The binder covers the exposed strands and neighbouring loops of an HMA domain-containing protein from Gemmatimonadota, a surface mixing aromatic, aliphatic and charged side chains.

Target sequence: MAEPKECGCHVRPLEPKAVPPDRATVTACLAVWGMGCPNCATRVRNALVGLQGVAATYVSLAPPIASVRYDPASVTESDLIAAVAGAAAGTSHEYWARILL

Starting nanobody (VHH): QVQLQESGGGLVQAGGSLRLSCAASGSSYSFDAMGWYRQAPGKEREFVAGIHNDGSTNYADSVKGRFTISRDNDTVYLQMNSLKPEDTAVYYCAALLVVYDEGVYVYQYWGQGTQVTVSS

Structure prediction before any mutation:
């Protein structure tokens, strides 16, 4: 069987960054609006993991969520929302996030 | 149980207009957002327009000023004016639901799609 064709925007996942183990972290869960395909999820993941102070992120397309573990002294909830929106830069896409919990 | 049914697609000449409708059924909850995505052949599905339960709206840059989203209860509309050949795509209705019930649950629902074709 032929592999499904990609959506035309190929995005390579970025490598995870470590947060120093002596720093406290918290977890945020976000509903993400605007992701239409797996490349969108990868863009959102890359934008979140690229933030200084994010230790880990998980992004799902179905259901459309992101889970982010981060150092709240380095990263705010507003920074997370802005990173999701900024993941669309240079593309024809648009993303929004809402903090859950 | 939740079903989204699109209507209003079709063939139109460049510069023309279409109005898409999407009716939701089978939900006990009001949706937190409803909106439209589109997918052209060989491209990824992309967001077009959305309307949130507080009435705020969002549009992709490529459709701002030409498309208008509106909502009446669980029916969402997309007025598409000044259509261009690059607007040719299958248009999908989508709805987002967030439920707080012994946890947080996020659901996204999709319609089957309606074809919009803009000829030059």
């Amino acid at each position: 069987m032929a592999e499904p064709k990609e959506c035309g925007c190929h995005v390579r996942p970025l490598e995870p960054k470590a947060v120093p183990p002596d720093r406290a972290t918290v977890t945020a869960c976000l509903a993400v609006w605007g992701m239409g395909c797996p490349n969108c999820a990868t863009r959102v993941r890359n934008a979140l993991v690229g933030l200084q102070g994010v230790a880990a992120t998980y992004v799902s397309l179905a259901p459309p969520i992101a889970s982010v573990r981060y150092d709240p002294a380095s990263v705010t909830e507003s920074d997370l929302i802005a990173a999701v929106a900024g993941a669309a830069a240079g593309t024809s896409h648009e993303y929004w996030a809402r903090i859950l919990l | 149980q939740v079903q989204l049914q699109e209507s209003g697609g079709g063939l139109v000449q460049a510069g023309g207009s279409l109005r898409l409708s999407c009716a939701a059924s089978g939900s006990s909850y009001s949706f937190d957002a409803m909106g439209w995505y589109r997918q052209a052949p060989g491209k990824e599905r992309e967001f077009v327009a959305g309307i949130h339960n507080d009435g705020s709206t969002n549009y992709a840059d490529s459709v701002k000023g030409r498309f208008t989203i509106s909502r009446d209860n669980d029916t969402v509309y997309l007025q598409m004016n000044s259509l261009k050949p690059e607007d040719t795509a299958v248009y999908y209705c989508a709805a987002l639901l967030v439920v707080y019930d012994e946890g947080v649950y996020v659901y996204q629902y999709w319609g089957q799609g309606t074809q919009v074709t803009v000829s030059s």

All structures and binding effects here are computed estimates, still to be confirmed by experiment. Numbering runs sequentially along each chain, without an antibody scheme. Each trial changes the binder and is compared with the parent sequence, the best design so far.

Binder G35 in CDR1 only grazes target W33. What does G35E do?

The predicted effect is negative, and the variant has no reliable placement on the target. A charged side chain probably fits poorly where glycine takes up so little room.

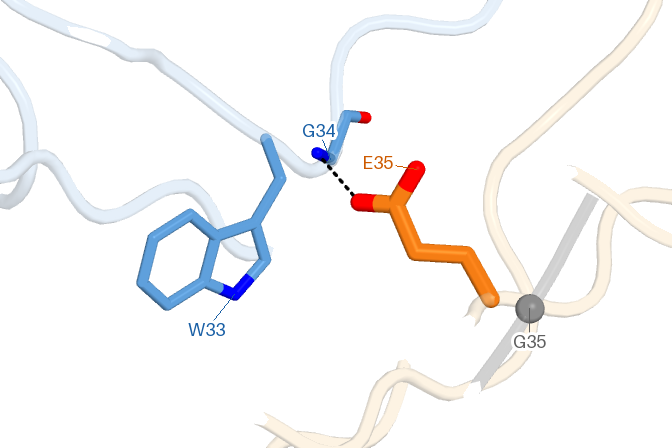
G35E near target W33 and G34, with the old side chain gray, the new one orange and target residues blue. Throughout, dashed lines are the polar contacts of just the one model drawn; only those that persist from model to model count as bonds in the text.

In CDR3, V106 rests against target A31, P64 and I65. How does V106I fare?

It is predicted to bind worse. No dependable complex emerges, which suggests that this hydrophobic patch has little space for an extra carbon.

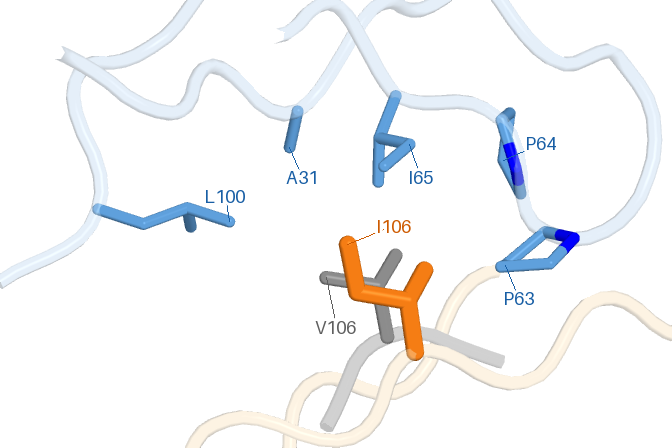
V106I with target A31, P63, P64, I65 and L100.

Binder H52 in CDR2 brushes target W33, while V98 in CDR3 lies against target L100. What follows from H52R/V98I?

The pair has a negative predicted effect. The binding geometry is uncertain, so contacts cannot explain the result, and neither change can be singled out.

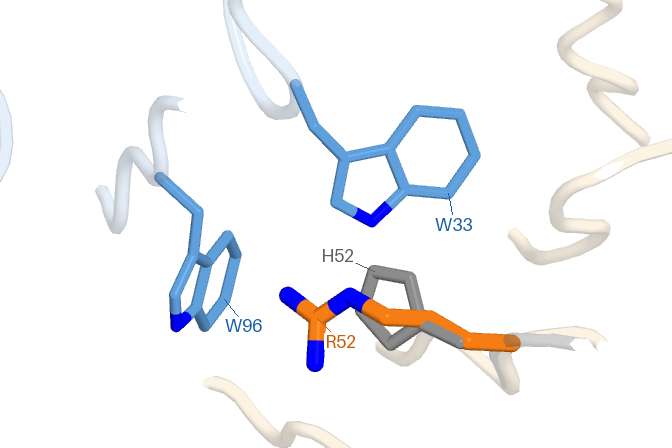
H52R with target W33 and W96.

Binder A33 touches target W33, and binder N53 has no steady partner. What about A33M/N53D?

This variant is predicted to bind better and becomes the parent sequence. M33 spans target W33 and W96, and D53 forms a salt bridge with target R98. The backbones of binder R45 and A94 also gain hydrogen bonds to target S92 and W33, respectively. Flexible packing over the rings and charge pairing may both contribute.

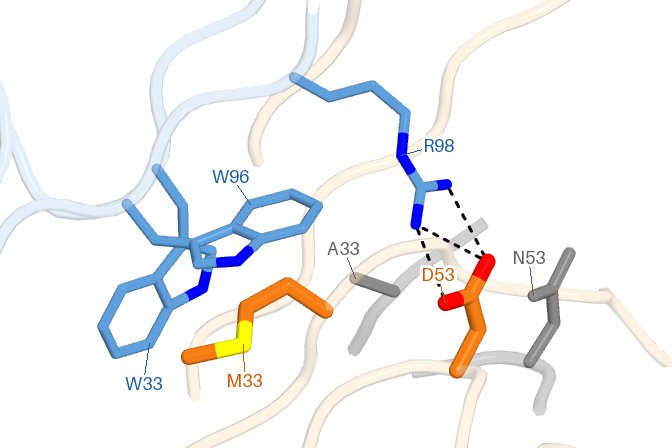
A33M/N53D with target W33, W96 and R98.

With binder M33 now against target W33 and W96, what does M33W do?

The predicted effect is strongly negative, with no trustworthy pose. A rigid indole probably cannot follow the contours that methionine can.

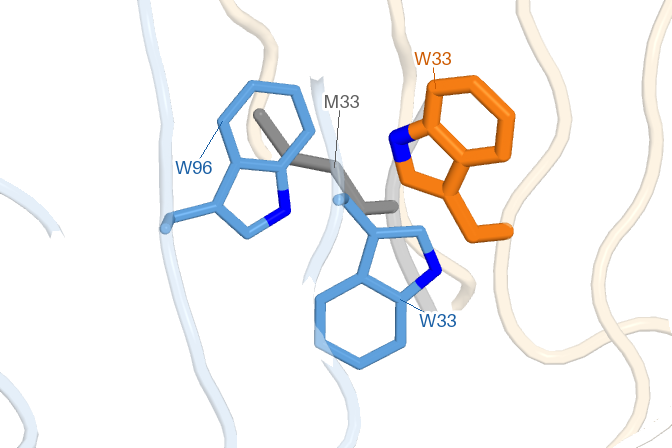
M33W with target W33 and W96.

Binder Y107 makes only glancing contact with target P64. Does Y107F matter?

Predicted binding is essentially unchanged, and the parent sequence stays. F107 is equally peripheral, so the hydroxyl seems dispensable, although binder Q108 loses a hydrogen bond to the backbone of target M35.

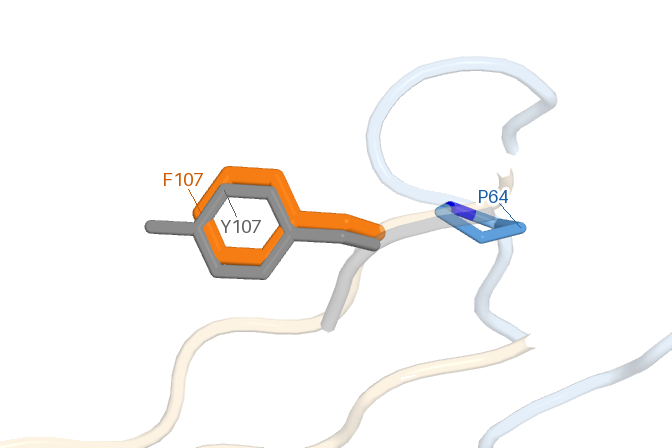
Y107F with target P64.

Binder M33 covers target W33 and W96, while binder H52 lies against W96 and hydrogen-bonds to it. How does M33F/H52L compare?

It is predicted to bind worse. Both new side chains touch both tryptophans, but the binder shifts. Despite some new framework contacts, binder D32 loses its packing with target W96 and its salt bridge to target R98, and binder Y37 leaves target W33. The added hydrophobicity apparently fails to repay those losses.

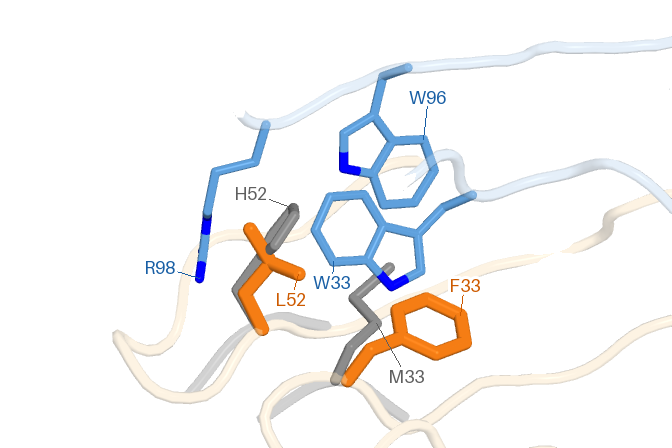
M33F/H52L with target W33, W96 and R98.

Binder V98 meets target L100, and binder Y100 leans on target L101 and hydrogen-bonds to its backbone. What happens with V98A/Y100D?

The predicted effect is large and negative, leaving no well-defined complex. Both changes remove nonpolar surface beside the target's leucines, and aspartate may be too short to replace tyrosine's hydrogen bond.

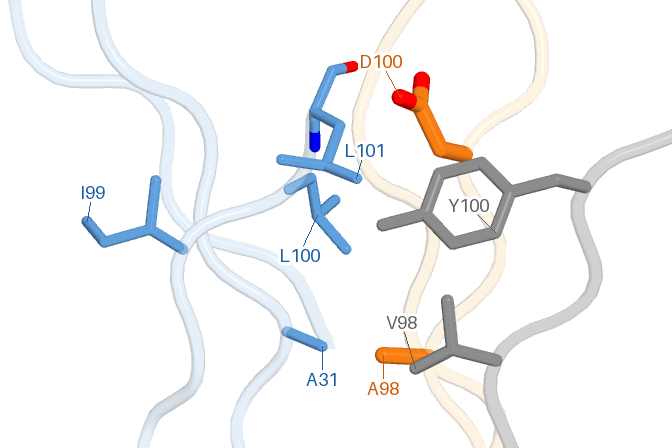
V98A/Y100D with target A31, I99, L100 and L101.

Binder A95 scarcely reaches target W33. What comes of A95R?

The variant is predicted to bind worse. R95 remains marginal to the interface, so the effect is probably indirect. Binder F31 and N58 gain contacts, but binder D32 loses target W96 and its salt bridge to target R98, and binder E44 loses its packing with target G8.

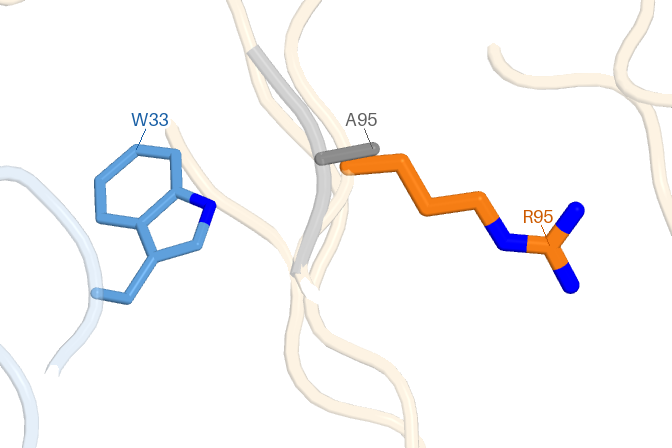
A95R with target W33.

Binder V106 sits among target A31, P64, I65 and L100. Binder Q108 touches target W33 and P64 and hydrogen-bonds to the backbone of target G34 and M35. What does V106W/Q108Y do?

It is predicted to bind far worse, and its placement is unreliable. The rings may crowd this region or sacrifice glutamine's hydrogen bonds, but the trial cannot separate their effects.

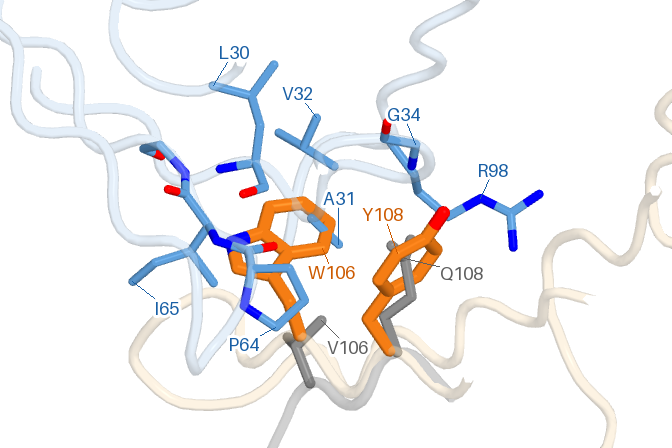
V106W/Q108Y with target residues including A31, G34, P64 and I65.

Binder D32 lies against target W96 and forms a salt bridge with target R98, while binder V106 occupies the patch around target P64. How does D32N/V106I fare?

A strongly negative effect is predicted, without a convincing pose. Asparagine lacks the charge for the salt bridge, but V106I is unfavorable alone in the starting design, so D32N need not bear all the blame.

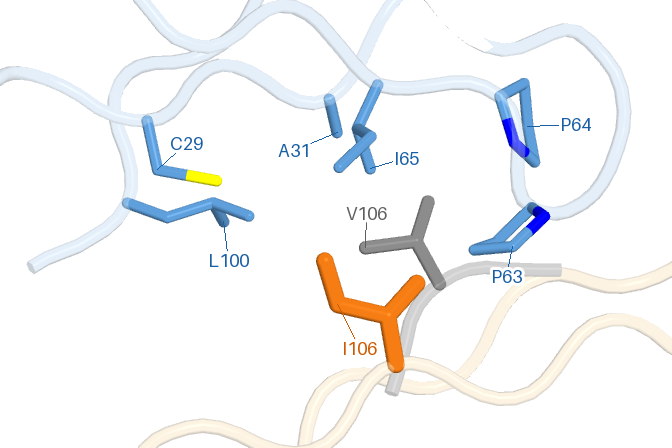
V106I with target C29, A31, P63, P64, I65 and L100.

In the parent sequence carrying A33M/N53D, H52 contacts and hydrogen-bonds to target W96, and V98 touches target L100. What does H52R/V98I do here?

The predicted effect is positive, and both changes are carried forward. R52 lies against target W96 without the hydrogen bond, while I98 reaches target A31 and R98 as well as L100. Binder N58 gains a hydrogen bond to target E94, and binder Q108 loses its bond to target M35. The same pair is unfavorable in the starting design, so A33M/N53D may seat the binder in a way that accommodates the larger side chains.

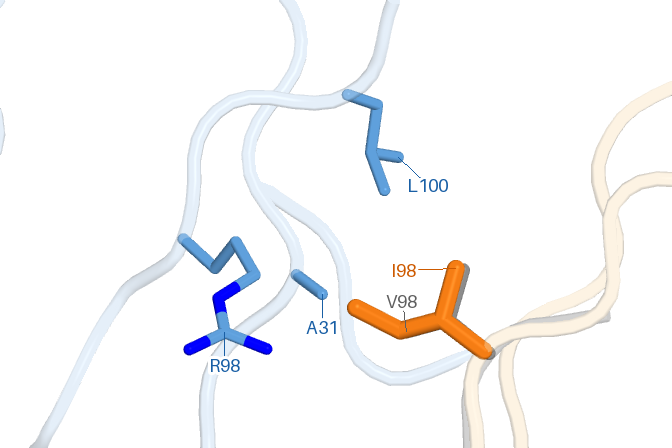
V98I with target A31, R98 and L100.

Binder Y100 still contacts target L101 and hydrogen-bonds to its backbone. What is the effect of Y100L?

This design is predicted to bind much worse. The new leucine hardly reaches target L101, and the binder shifts, gaining some packing elsewhere but losing framework hydrogen bonds to target S92 and E94. Tyrosine's reach and hydroxyl probably help anchor CDR3.

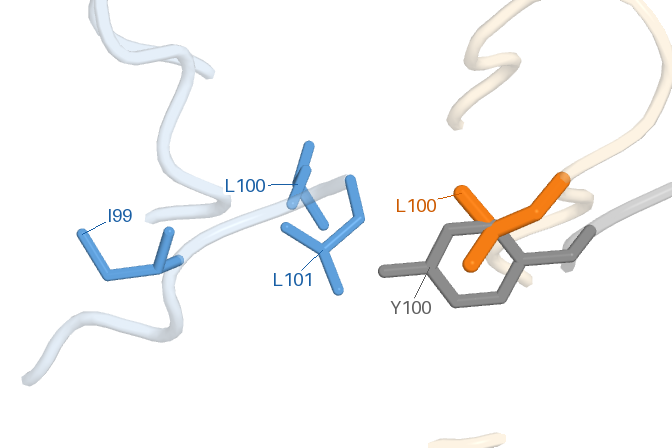
Y100L with target I99, L100 and L101.

Binder A94 touches target W33 and hydrogen-bonds to it through its own backbone. What does A94L bring?

The variant is predicted to bind better, so L94 joins the parent sequence. It keeps both interactions, while binder Q108 regains its bond to the backbone of target M35 and gives up contact with target W33. Leucine may fill the space beside the tryptophan more completely, though it gains no new partner.

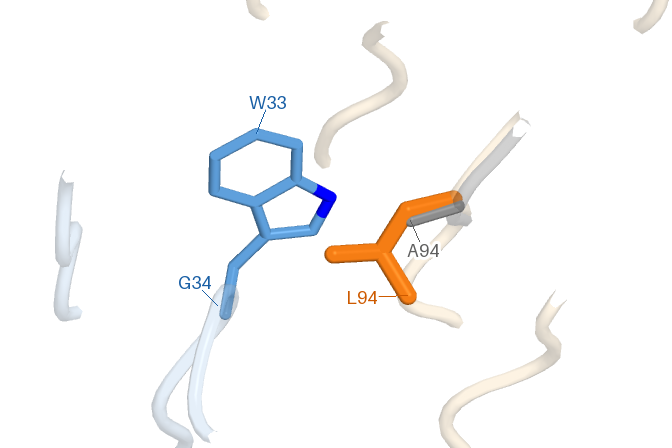
A94L with target W33 and G34.

Binder L96 nestles against target V32, W33 and W96. How does its isomer perform in L96I?

The predicted effect is sharply negative. I96 keeps target W33 and picks up P64 but loses V32 and W96, and binder I98 loses target R98. Branching nearer the backbone apparently directs the same bulk away from where it fits best.

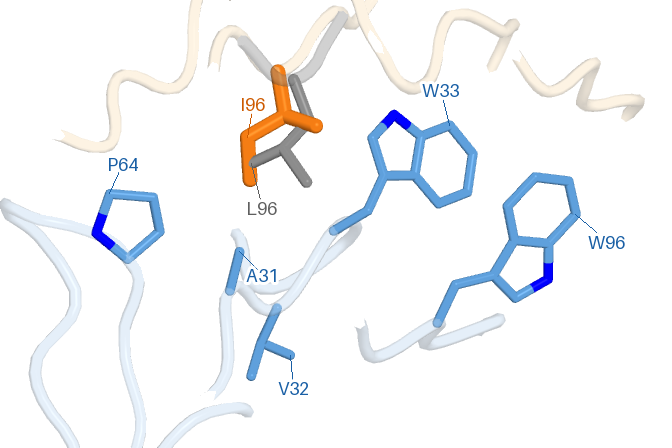
L96I with target A31, V32, W33, P64 and W96.

Binder M34 skims target W33, and binder V106 contacts target A31, P64, I65 and L100. What results from M34W/V106L?

The pair is predicted to bind far worse. W34 only grazes the target's tryptophans, L106 loses target I65, and binder L96 loses target V32. Leucine may fit the patch poorly, or tryptophan may disturb the nanobody's core, where this position usually points.

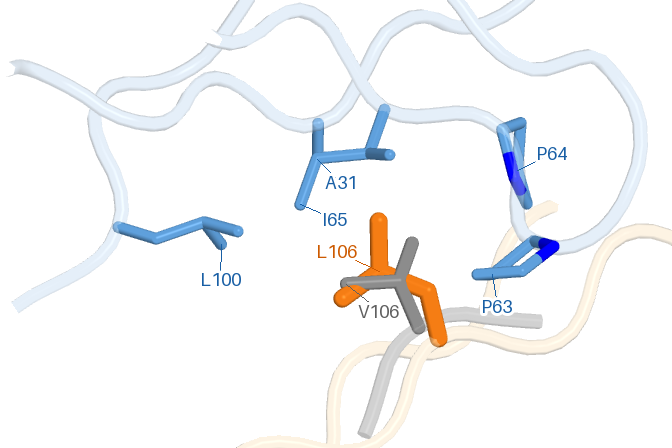
V106L with target A31, P63, P64, I65 and L100.

The best design overall carries A33M/H52R/N53D/A94L/V98I. It has a confidently modelled interface and is predicted to bind far better than the starting nanobody.

Final sequence: QVQLQESGGGLVQAGGSLRLSCAASGSSYSFDMMGWYRQAPGKEREFVAGIRDDGSTNYADSVKGRFTISRDNDTVYLQMNSLKPEDTAVYYCLALLIVYDEGVYVYQYWGQGTQVTVSS

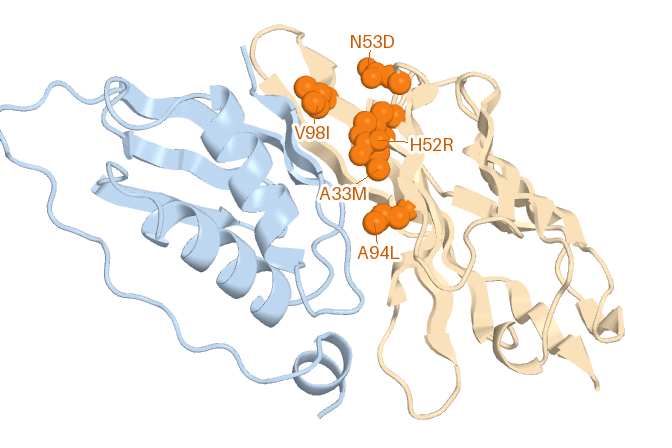
The final complex, with the target pale blue, the binder pale orange and side chains that differ from the start as orange spheres.

The predictions favor a binder that surrounds target W33 and W96 with well-fitted, largely aliphatic side chains: methionine at 33, leucine at 94 and 96, and arginine at 52. Acidic binder residues at 32 and 53 pair with target R98, while isoleucine at 98 and valine at 106 cover the patch around target A31 and L100. Support for A33M/N53D and H52R/V98I applies to each as a pair, and to the second only once the first is present. Binder Y100 and Q108 supply hydrogen bonds to the target's backbone, as do framework Y37, E44 and F47.

The predictions disfavor tryptophan at binder position 33, glutamate at 35, arginine at 95 and isoleucine at 96. Every variant that enlarges V106, replaces Y100 or loses the D32 salt bridge is also predicted to bind worse. On this surface they favor close shape matching with the polar anchors intact over simply adding hydrophobic bulk.